# Reading a Nanobody Interface on a Bacterial Four Helix Bundle Protein

The target is a four helix bundle protein from bacteria.

Target sequence: MNKEELKARTKKYALRVIKLVEALPKTTTGRTIGNQLIRSGTSIGANYRAALRARSKLEFIAKLGIVVEEADESAFWLEIIITTSEGQSEKVF

Starting nanobody, numbered sequentially along the chain: QVQLVESGGGLVQVGGSLRLSCVVSGSVGIVVGIGWYRQAPGKRREMVADISSKGKLTYAGSVKGRFTISRDNAKKTSYLQMNNVKPEDTGVYYCRLETIRDYWGQGTQVTVSS

A model of the two together, with the target as the first chain:
């Protein structure tokens, strides 16, 4: 996967995260988890783009570490949302 | 396991009407929206109509005023009411359920004849 492909995929992911968060219930839980997911999910692409601007190999590797951390965090929040919402789909759909 | 099953396709005369149904089964989680896409022979699949989980309706310009998307949450079903159909409406119609991932139905053929 080349740089342009990964830039596009991380942007697409961020946009889908935003759409998903907008669909969450307007509850304390929905807002709190949604805020965490938006921050982490949009940060993946932002930090990847920052990594591409690194001035050294060491800086690049360090910034990629941040990308991985944000990706793992967003996956965790998605898992929580999916798990807690499975029994409630009848109202939303 | 999430499944989408379209029905209601078939042959319809120009100017006629047809109603498509998409029944969603399985545990779907958070739904972002449900919509209808179509693909004519030799063309790319295109959006026809969409209804978001909050009820926002979006239509392709070519069907606006003629088609109506709706949903029945109790039946987990989306409907596409096609009125005043035209030859260019011919194609395979697909139901799309958007969550964090996309689910698609098998498609149902609509053929508009003169």
């Amino acid at each position: 996967m080349n740089k342009e492909e990964l830039k596009a995929r991380t942007k697409k992911y961020a946009l889908r995260v935003i759409k998903l968060v907008e669909a969450l219930p307007k509850t304390t839980t929905g807002r709190t988890i949604g805020n965490q997911l938006i921050r982490s999910g949009t940060s993946i692409g932002a930090n990847y783009r920052a990594a591409l601007r690194a001035r050294s190999k060491l800086e690049f590797i360090a910034k990629l570490g941040i990308v991985v951390e944000e990706a793992d965090e967003s996956a965790f929040w998605l898992e929580i949302i999916i798990t807690t919402s499975e029994g409630q789909s009848e109202k939303v759909f | 396991q999430v499944q989408l099953v379209e029905s209601g396709g078939g042959l319809v005369q120009v100017g006629g009407s047809l109603r498509l149904s998409c029944v969603v089964s399985g545990s779907v989680g958070i739904v972002v929206g449900i919509g209808w896409y179509r693909q004519a022979p030799g063309k790319r699949r295109e959006m026809v109509a969409d209804i978001s989980s909050k009820g926002k309706l979006t239509y392709a310009g070519s069907v606006k005023g003629r088609f109506t998307i709706s949903r029945d949450n109790a039946k987990k079903t989306s409907y596409l009411q096609m009125n005043n159909v035209k030859p260019e409406d011919t194609g395979v119609y697909y139901c799309r359920l958007e969550t964090i991932r996309d689910y698609w139905g098998q498609g149902t053929q609509v053929t508009v004849s003169s």

Every structure and every binding outcome described here was computed, not measured.

## CDR1 and CDR3 over the helices

Step 1 joined two mutations, V32W/D102Y, and compared them with the starting design, the first incumbent. V32, in CDR1, packed on the target's K19 and L20. D102, in CDR3, formed a salt bridge with the target's R16. The pair was predicted to destabilize the complex, so V32 and D102 stayed. The variant had no reliable modelled placement, so its new contacts cannot be read. Tryptophan is much larger than valine and may not have fitted beside K19 and L20, but the two mutations were not separated.

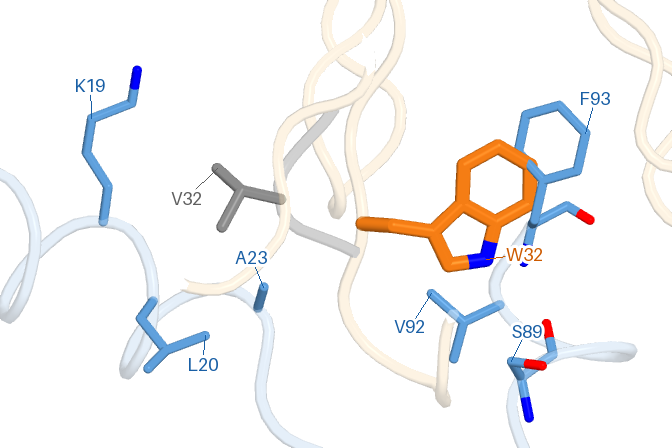
V32W laid onto the earlier design's pose, near target residues K19, L20 and F93; the old side chain is gray, the new one orange and the target's residues blue. Only one of the repeated predictions is pictured each time, with dashes for its possible hydrogen bonds; the discussion ignores those that don't recur across predictions.

Step 2 made I30L/I100V. I30, in CDR1, packed on the target's L20 and L24, and I100, in CDR3, packed on L20 and L78. With both changes the binder was predicted to bind more tightly, and it became the incumbent. L30 now packed on A23 and L24, while V100 reached L20, L78, I81 and I82. Elsewhere, the binder's D50 gained a salt bridge with K19, and its R71 packed on F93. Both new side chains were still nonpolar, as suits this greasy patch, but the credit cannot be divided between them.

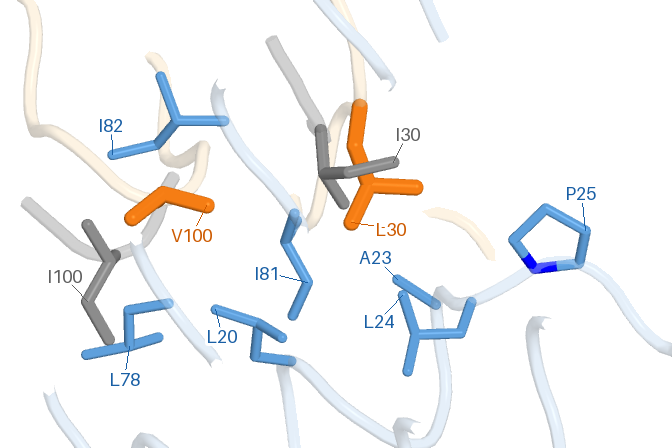
I30L and I100V beside target residues L20, L24, L78, I81 and I82.

Step 3 tried L30I/R101F. L30 packed on the target's A23 and L24; R101, in CDR3, made only slight contact with R16 and I82. Once the mutations were made, the predicted interaction was undermined, and L30 and R101 were retained. No dependable pose showed what I30 or F101 touched. Isoleucine is as nonpolar as leucine, so side-chain shape may have mattered at position 30, though R101F could also have contributed.

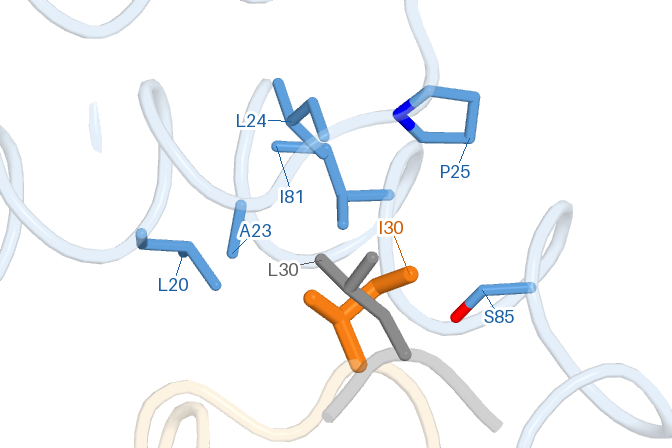
L30I near target residues L20, A23, L24 and I81.

Step 4 combined S27I/V100T. S27, in CDR1, only brushed the target's Q88 and S89, whereas V100 packed on L20, L78, I81 and I82. The predicted change in binding was a large decrease, and the incumbent stood. The new contacts could not be modelled with confidence. Threonine is close to valine in size but carries a polar hydroxyl, which probably suited those four nonpolar residues poorly; S27I remained a possible contributor.

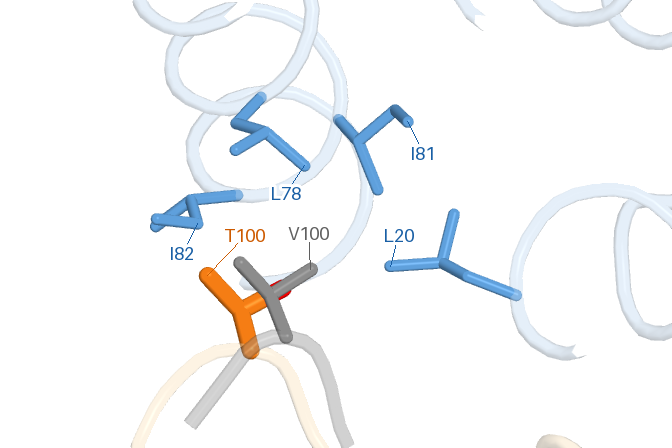
V100T laid onto the earlier design's pose, facing target residues L20, L78, I81 and I82.

## The CDR1 rim and the K19 contact

Step 5 made G29L/S52N. G29, in CDR1, lay lightly against the target's S85 and K91, and S52, in CDR2, was just within reach of K19. Taken alone, this variant was predicted to bind far less tightly than the incumbent, which was kept. Its pose was too uncertain to give contacts. Leucine adds a sizeable side chain where glycine has none, so crowding is a plausible reason, but S52N was never tested apart from it.

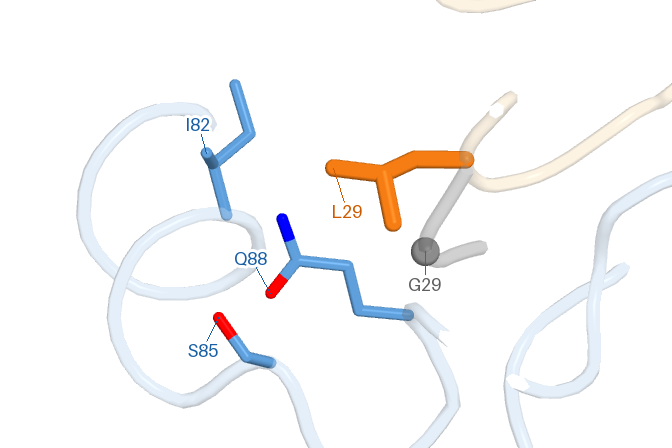
G29L near target residues I82, S85 and Q88.

Step 6 paired S27N/D102Y. S27 had only light contact with the target's Q88 and S89, and D102 held its salt bridge with R16. The model estimated that binding was about the same, so the incumbent kept S27 and D102. N27 now grazed E86. Y102 made a hydrogen bond to R16 and packed on it, the backbone of V100 also hydrogen-bonded to R16, and the binder's R96 no longer sat close to that like charge. These gains may have offset the lost salt bridge.

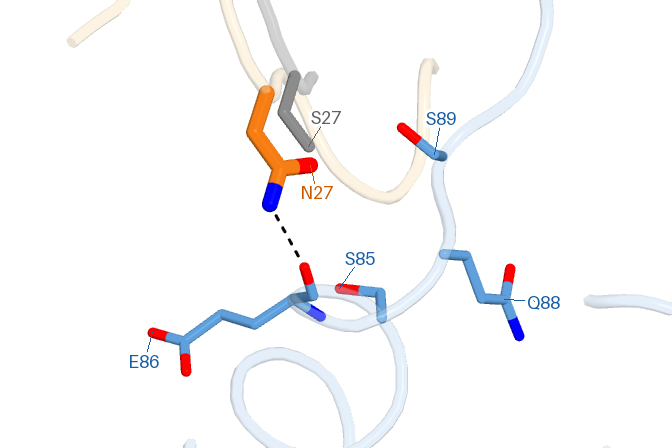
S27N near target residues S85, E86, Q88 and S89.

Step 7 made four mutations, L30F/V31A/D50E/T99I. In CDR1, L30 packed on the target's A23 and L24, and V31 packed on F93. In CDR2, D50 formed a salt bridge with K19. In CDR3, T99 made slight contact with R16. Together the changes were predicted to destabilize the complex severely, and none was carried forward. The modelled placement was too poor to show which contacts survived. Alanine offers F93 less nonpolar surface than valine, which may be part of the cause, but nothing isolated it.

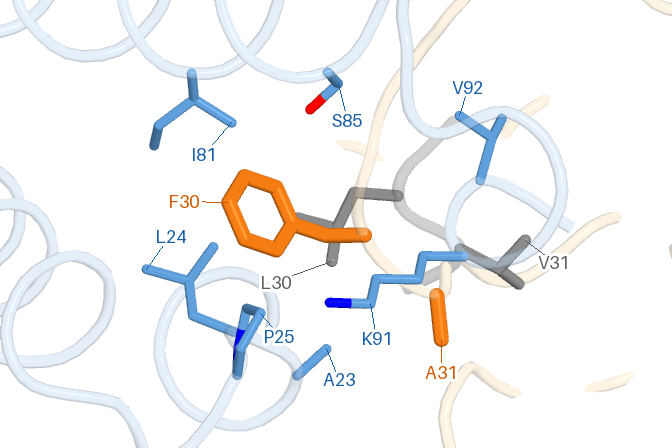
L30F and V31A near target residues A23, L24, I81 and V92.

## The end of CDR3 beside R16 and I82

Step 8 made R101F/D102Y. R101 barely reached the target's R16 and I82, and D102 formed a salt bridge with R16. With these changes the binder was predicted to bind more tightly, and F101 and Y102 entered the incumbent. F101 packed on I82, while Y102 hydrogen-bonded to R16 and packed on it. L30 also packed on I81, and its backbone hydrogen-bonded to S85. The binder's R96 moved from the like charge of R16 to that of K19. An aromatic, uncharged side chain probably suited I82 better than arginine did, although the pair was not split.

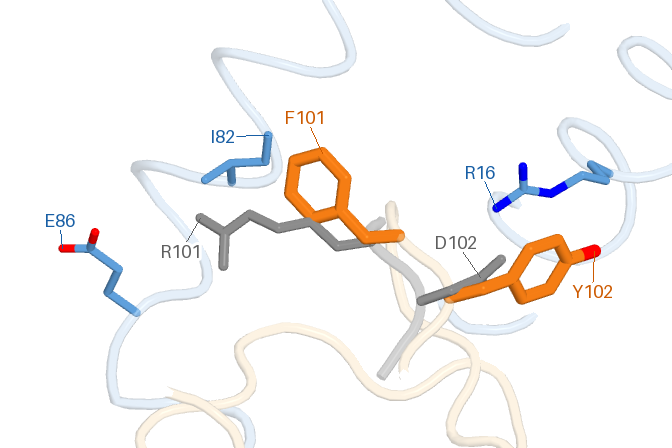
R101F and D102Y near target residues R16, I82 and E86.

Step 9 tried S52Y/Y102T. S52 had slight contact with the target's K19; Y102 both hydrogen-bonded to R16 and packed on it. Once these mutations were made, the predicted interaction was weakened, and S52 and Y102 stayed. Y52 did gain a hydrogen bond to K19 and packed on it, and T102 kept a hydrogen bond to R16. However, the packing on R16 was gone, as were D50's salt bridge with K19 and L30's packing on L20 and I81. Threonine has no aromatic ring to lay against R16, a likely part of the loss.

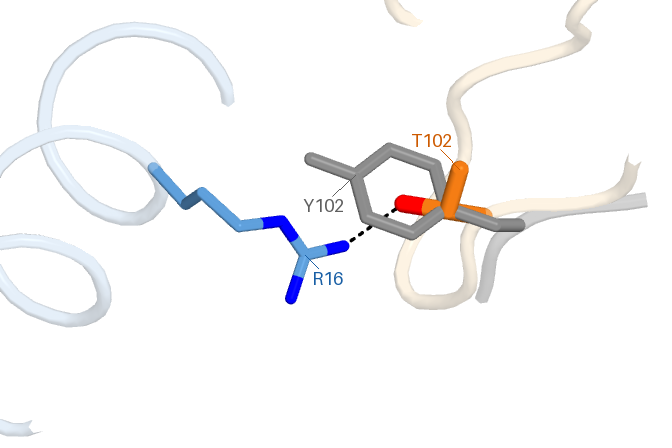
Y102T beside target residue R16.

Step 10 joined G29S/V31L/I34V/F101Y. The backbone of G29 hydrogen-bonded to the target's S89. V31 and I34, both in CDR1, packed on F93, and F101 packed on I82. The predicted change was a large decrease in binding, so all four original residues were retained. No trustworthy pose was available for the new side chains. Tyrosine places a polar hydroxyl on the ring that had faced nonpolar I82, which may have been unfavorable, but any of the four could have done the damage.

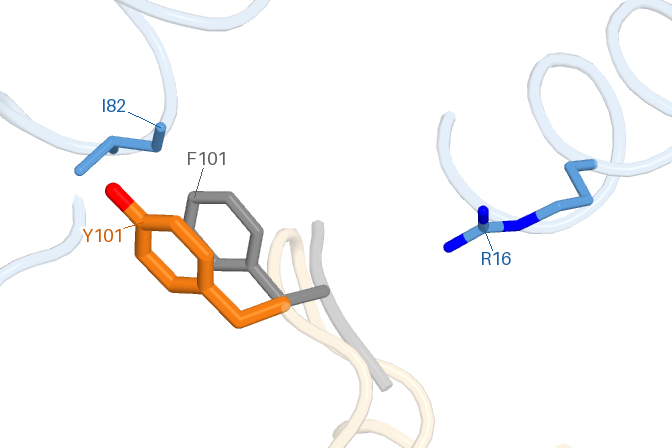
F101Y laid onto the earlier design's pose, near target residues R16 and I82.

Step 11 made V28S/Y102Q. V28, in CDR1, had slight contact with the target's S89, and Y102 hydrogen-bonded to R16 and packed on it. Taken alone, the variant was predicted to bind much less tightly than the incumbent, which remained in place. Its contacts could not be resolved. Glutamine is polar but lacks tyrosine's aromatic ring, so lost packing on R16 is a reasonable inference, with V28S not ruled out.

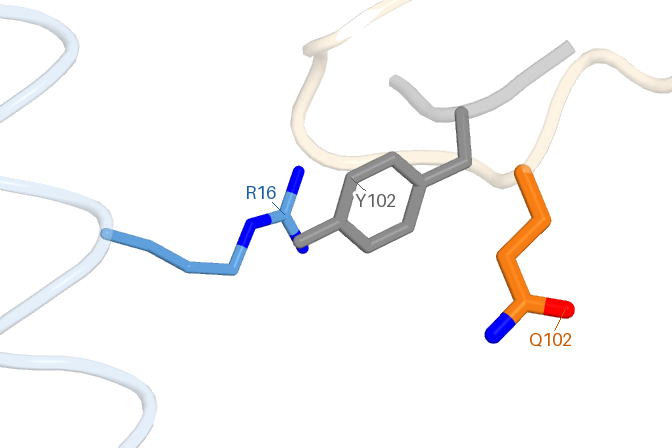
Y102Q laid onto the earlier design's pose, beside target residue R16.

Step 12 repeated those two mutations with two more, as V28S/G29Y/E98N/Y102Q. V28 lightly touched the target's S89, and G29 hydrogen-bonded to S89 through its backbone. In CDR3, E98 formed salt bridges with R16 and K19, and Y102 engaged R16 as before. The model estimated that the set greatly diminished binding, and the incumbent was unchanged. The new arrangement was not confidently placed. E98N removes the negative charge that paired with R16 and K19, a likely cost, though its share is unknown.

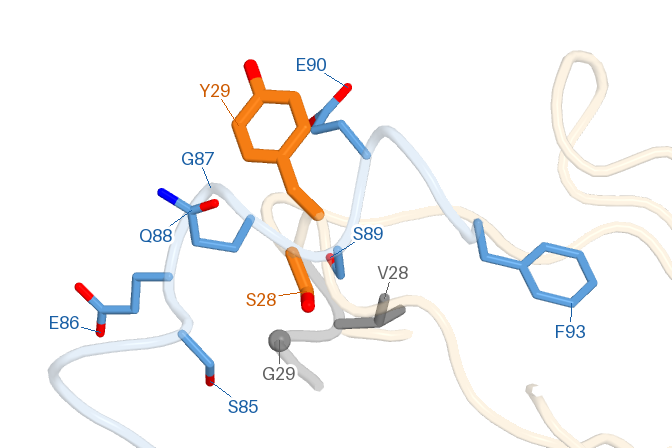
V28S and G29Y laid onto the earlier design's pose, near target residues S85, G87, S89 and F93.

## The nonpolar center and the CDR2 edge

Step 13 made L30A/D50Y/V100W/F101S. L30 packed on the target's L20, A23, L24 and I81, with a backbone hydrogen bond to S85. D50 formed a salt bridge with K19. V100 packed on L20, L78 and I82 and hydrogen-bonded to R16 through its backbone; F101 packed on I82. The combination was predicted to destabilize the complex strongly, and was not kept. Without a credible pose, the new contacts stayed unknown. L30A and F101S both strip away nonpolar surface, which probably hurt, but the four effects cannot be separated.

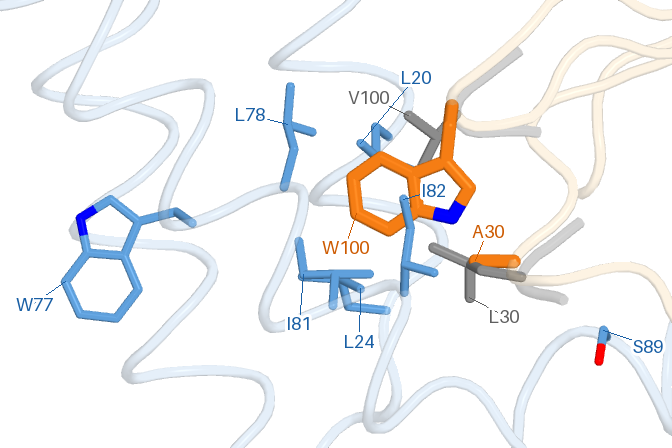
L30A and V100W near target residues L20, L24, L78, I81 and I82.

Step 14 tested L30F/K54R. L30 held the contacts just described. K54, in CDR2, packed on the target's E22 and sat close to the like charge of K26. The binder was predicted to bind more loosely, so L30 and K54 stayed. F30 packed on L24, I81 and S85, but lost L20, A23 and the backbone hydrogen bond. R54 gained a salt bridge with E22, while D50 lost its own with K19. The larger, aromatic phenylalanine may have fitted this patch less well than leucine.

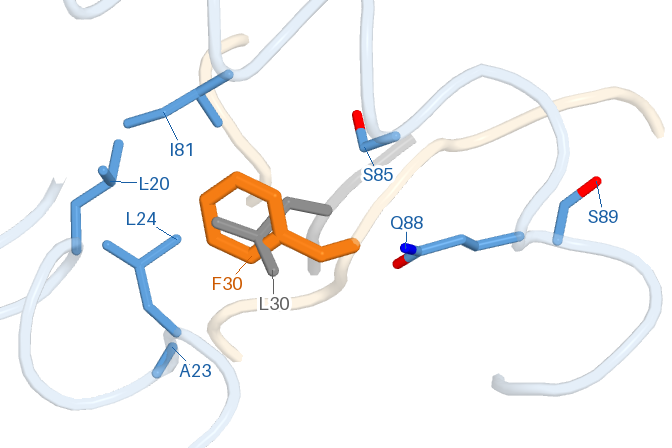
L30F near target residues L20, A23, L24, I81 and S85.

Step 15 joined L30K/S53D/E98H/V100Y. L30 and V100 lay on the nonpolar patch, S53 in CDR2 made slight contact with the target's A23 and V92, and E98 held salt bridges with R16 and K19. Once all four were made, the predicted interaction was severely undermined, and the incumbent stood. The variant's contacts could not be assigned. L30K would set a positive charge among nonpolar residues, a probable penalty, though one of several candidates.

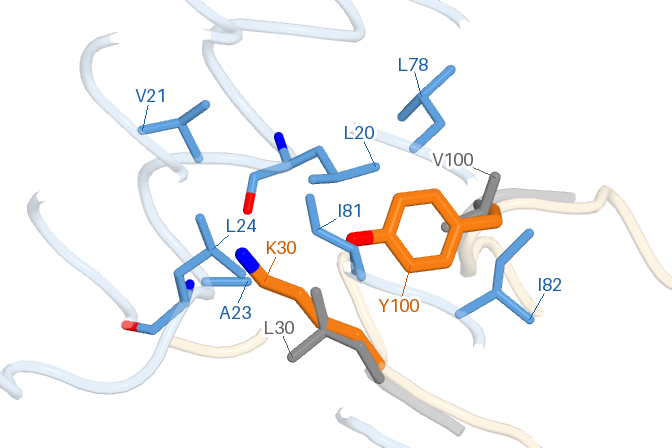
L30K and V100Y laid onto the earlier design's pose, near target residues L20, L24, L78 and I81.

Step 16 made V32N/D50S. V32 packed on the target's K19 and L20, and D50 formed a salt bridge with K19. The predicted change was a large decrease in binding, and both residues were retained. The model did not settle on a usable placement. D50S removes the negative charge that had paired with K19, which likely mattered, but V32N may have added to the loss.

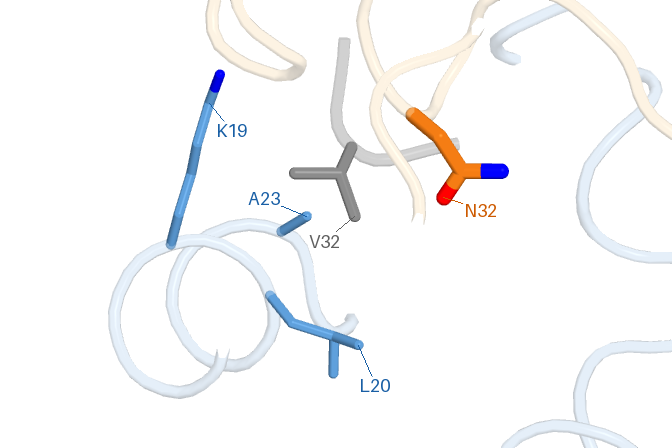
V32N laid onto the earlier design's pose, near target residues K19, L20 and A23.

Step 17 combined S27N/V28T/G33A/K54R. S27 and G33, both in CDR1, had no steady contact with the target, and V28 only brushed S89. K54 packed on E22, close to the like charge of K26. Taken alone, this variant was predicted to bind more tightly than the incumbent, and all four mutations were adopted. R54's side chain hydrogen-bonded to the backbone of E22 and L24, though it still sat near K26. N27 grazed S85, E86 and G87, A33 slightly touched K19, and T28 had no steady contact. E98 lost its salt bridge with R16. Arginine can form more hydrogen bonds than lysine, which may have helped, but the other three changes came with it.

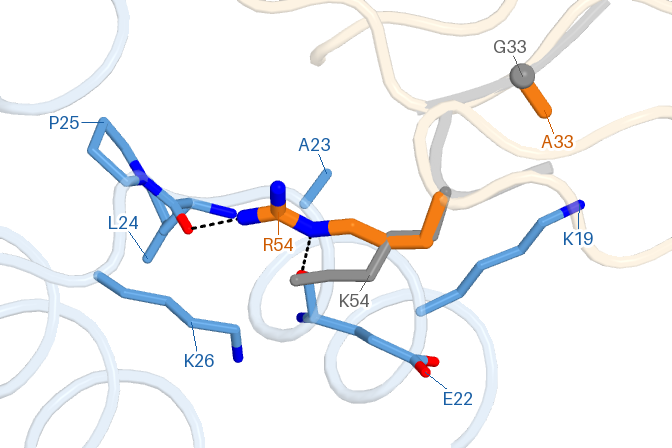
G33A and K54R near target residues K19, E22, L24 and K26.

## The assembled interface

The design from step 17 was the overall best, and was predicted to bind far better than the starting nanobody. Its modelled interface carried only moderate confidence.

Final nanobody sequence: QVQLVESGGGLVQVGGSLRLSCVVSGNTGLVVAIGWYRQAPGKRREMVADISSRGKLTYAGSVKGRFTISRDNAKKTSYLQMNNVKPEDTGVYYCRLETVFYYWGQGTQVTVSS

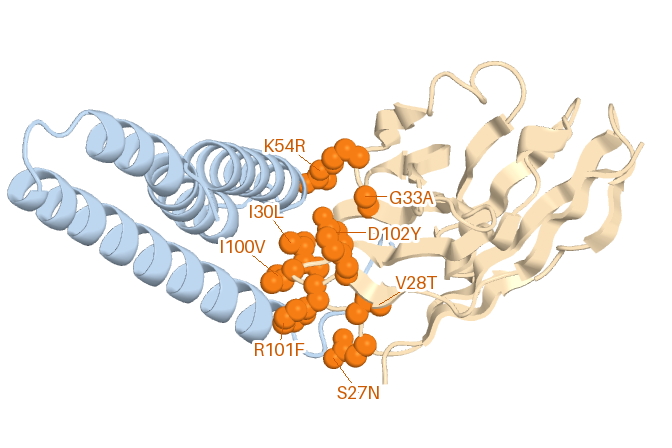
The whole final complex, with the target pale blue, the binder pale orange and the side chains that differ from the start shown as orange spheres.

## What this target wants from a binder

The predictions favor a nonpolar center. Leucine at position 30 covered L20, A23, L24 and I81, and valine at 100 covered L20, L78 and I82. Isoleucine, phenylalanine, alanine and lysine at 30 all appeared in weaker variants, as did threonine, tryptophan and tyrosine at 100, always alongside other mutations. V32 is best left as valine, since neither tryptophan nor asparagine appeared in a favored variant. V31 and I34 supplied nonpolar contact with F93.

Around that center, charge matters. The target's K19 calls for acidic partners, supplied by D50 and E98; every replacement at either position came in a weaker combination. Near R16, the predictions favor tyrosine at 102, whose ring packed on the arginine, over threonine or glutamine. The original D102 was also workable: exchanging it for tyrosine alongside S27N left predicted binding about the same. Phenylalanine at 101 suits I82, although its gain came together with Y102, and it did not rescue the variant carrying L30I.

At the CDR2 edge, arginine at 54 can reach the backbone of E22 and L24. It appeared in one weaker and one stronger combination, so its own value is unproven. The rim at 27 and 28 seems more tolerant of small polar residues, though not in every combination, while G29 is best left without a side chain.

What to avoid, then, is polar or charged groups over the L20, L24, L78 and I81 patch, the loss of acidic side chains facing K19, and added bulk at positions 29 and 32.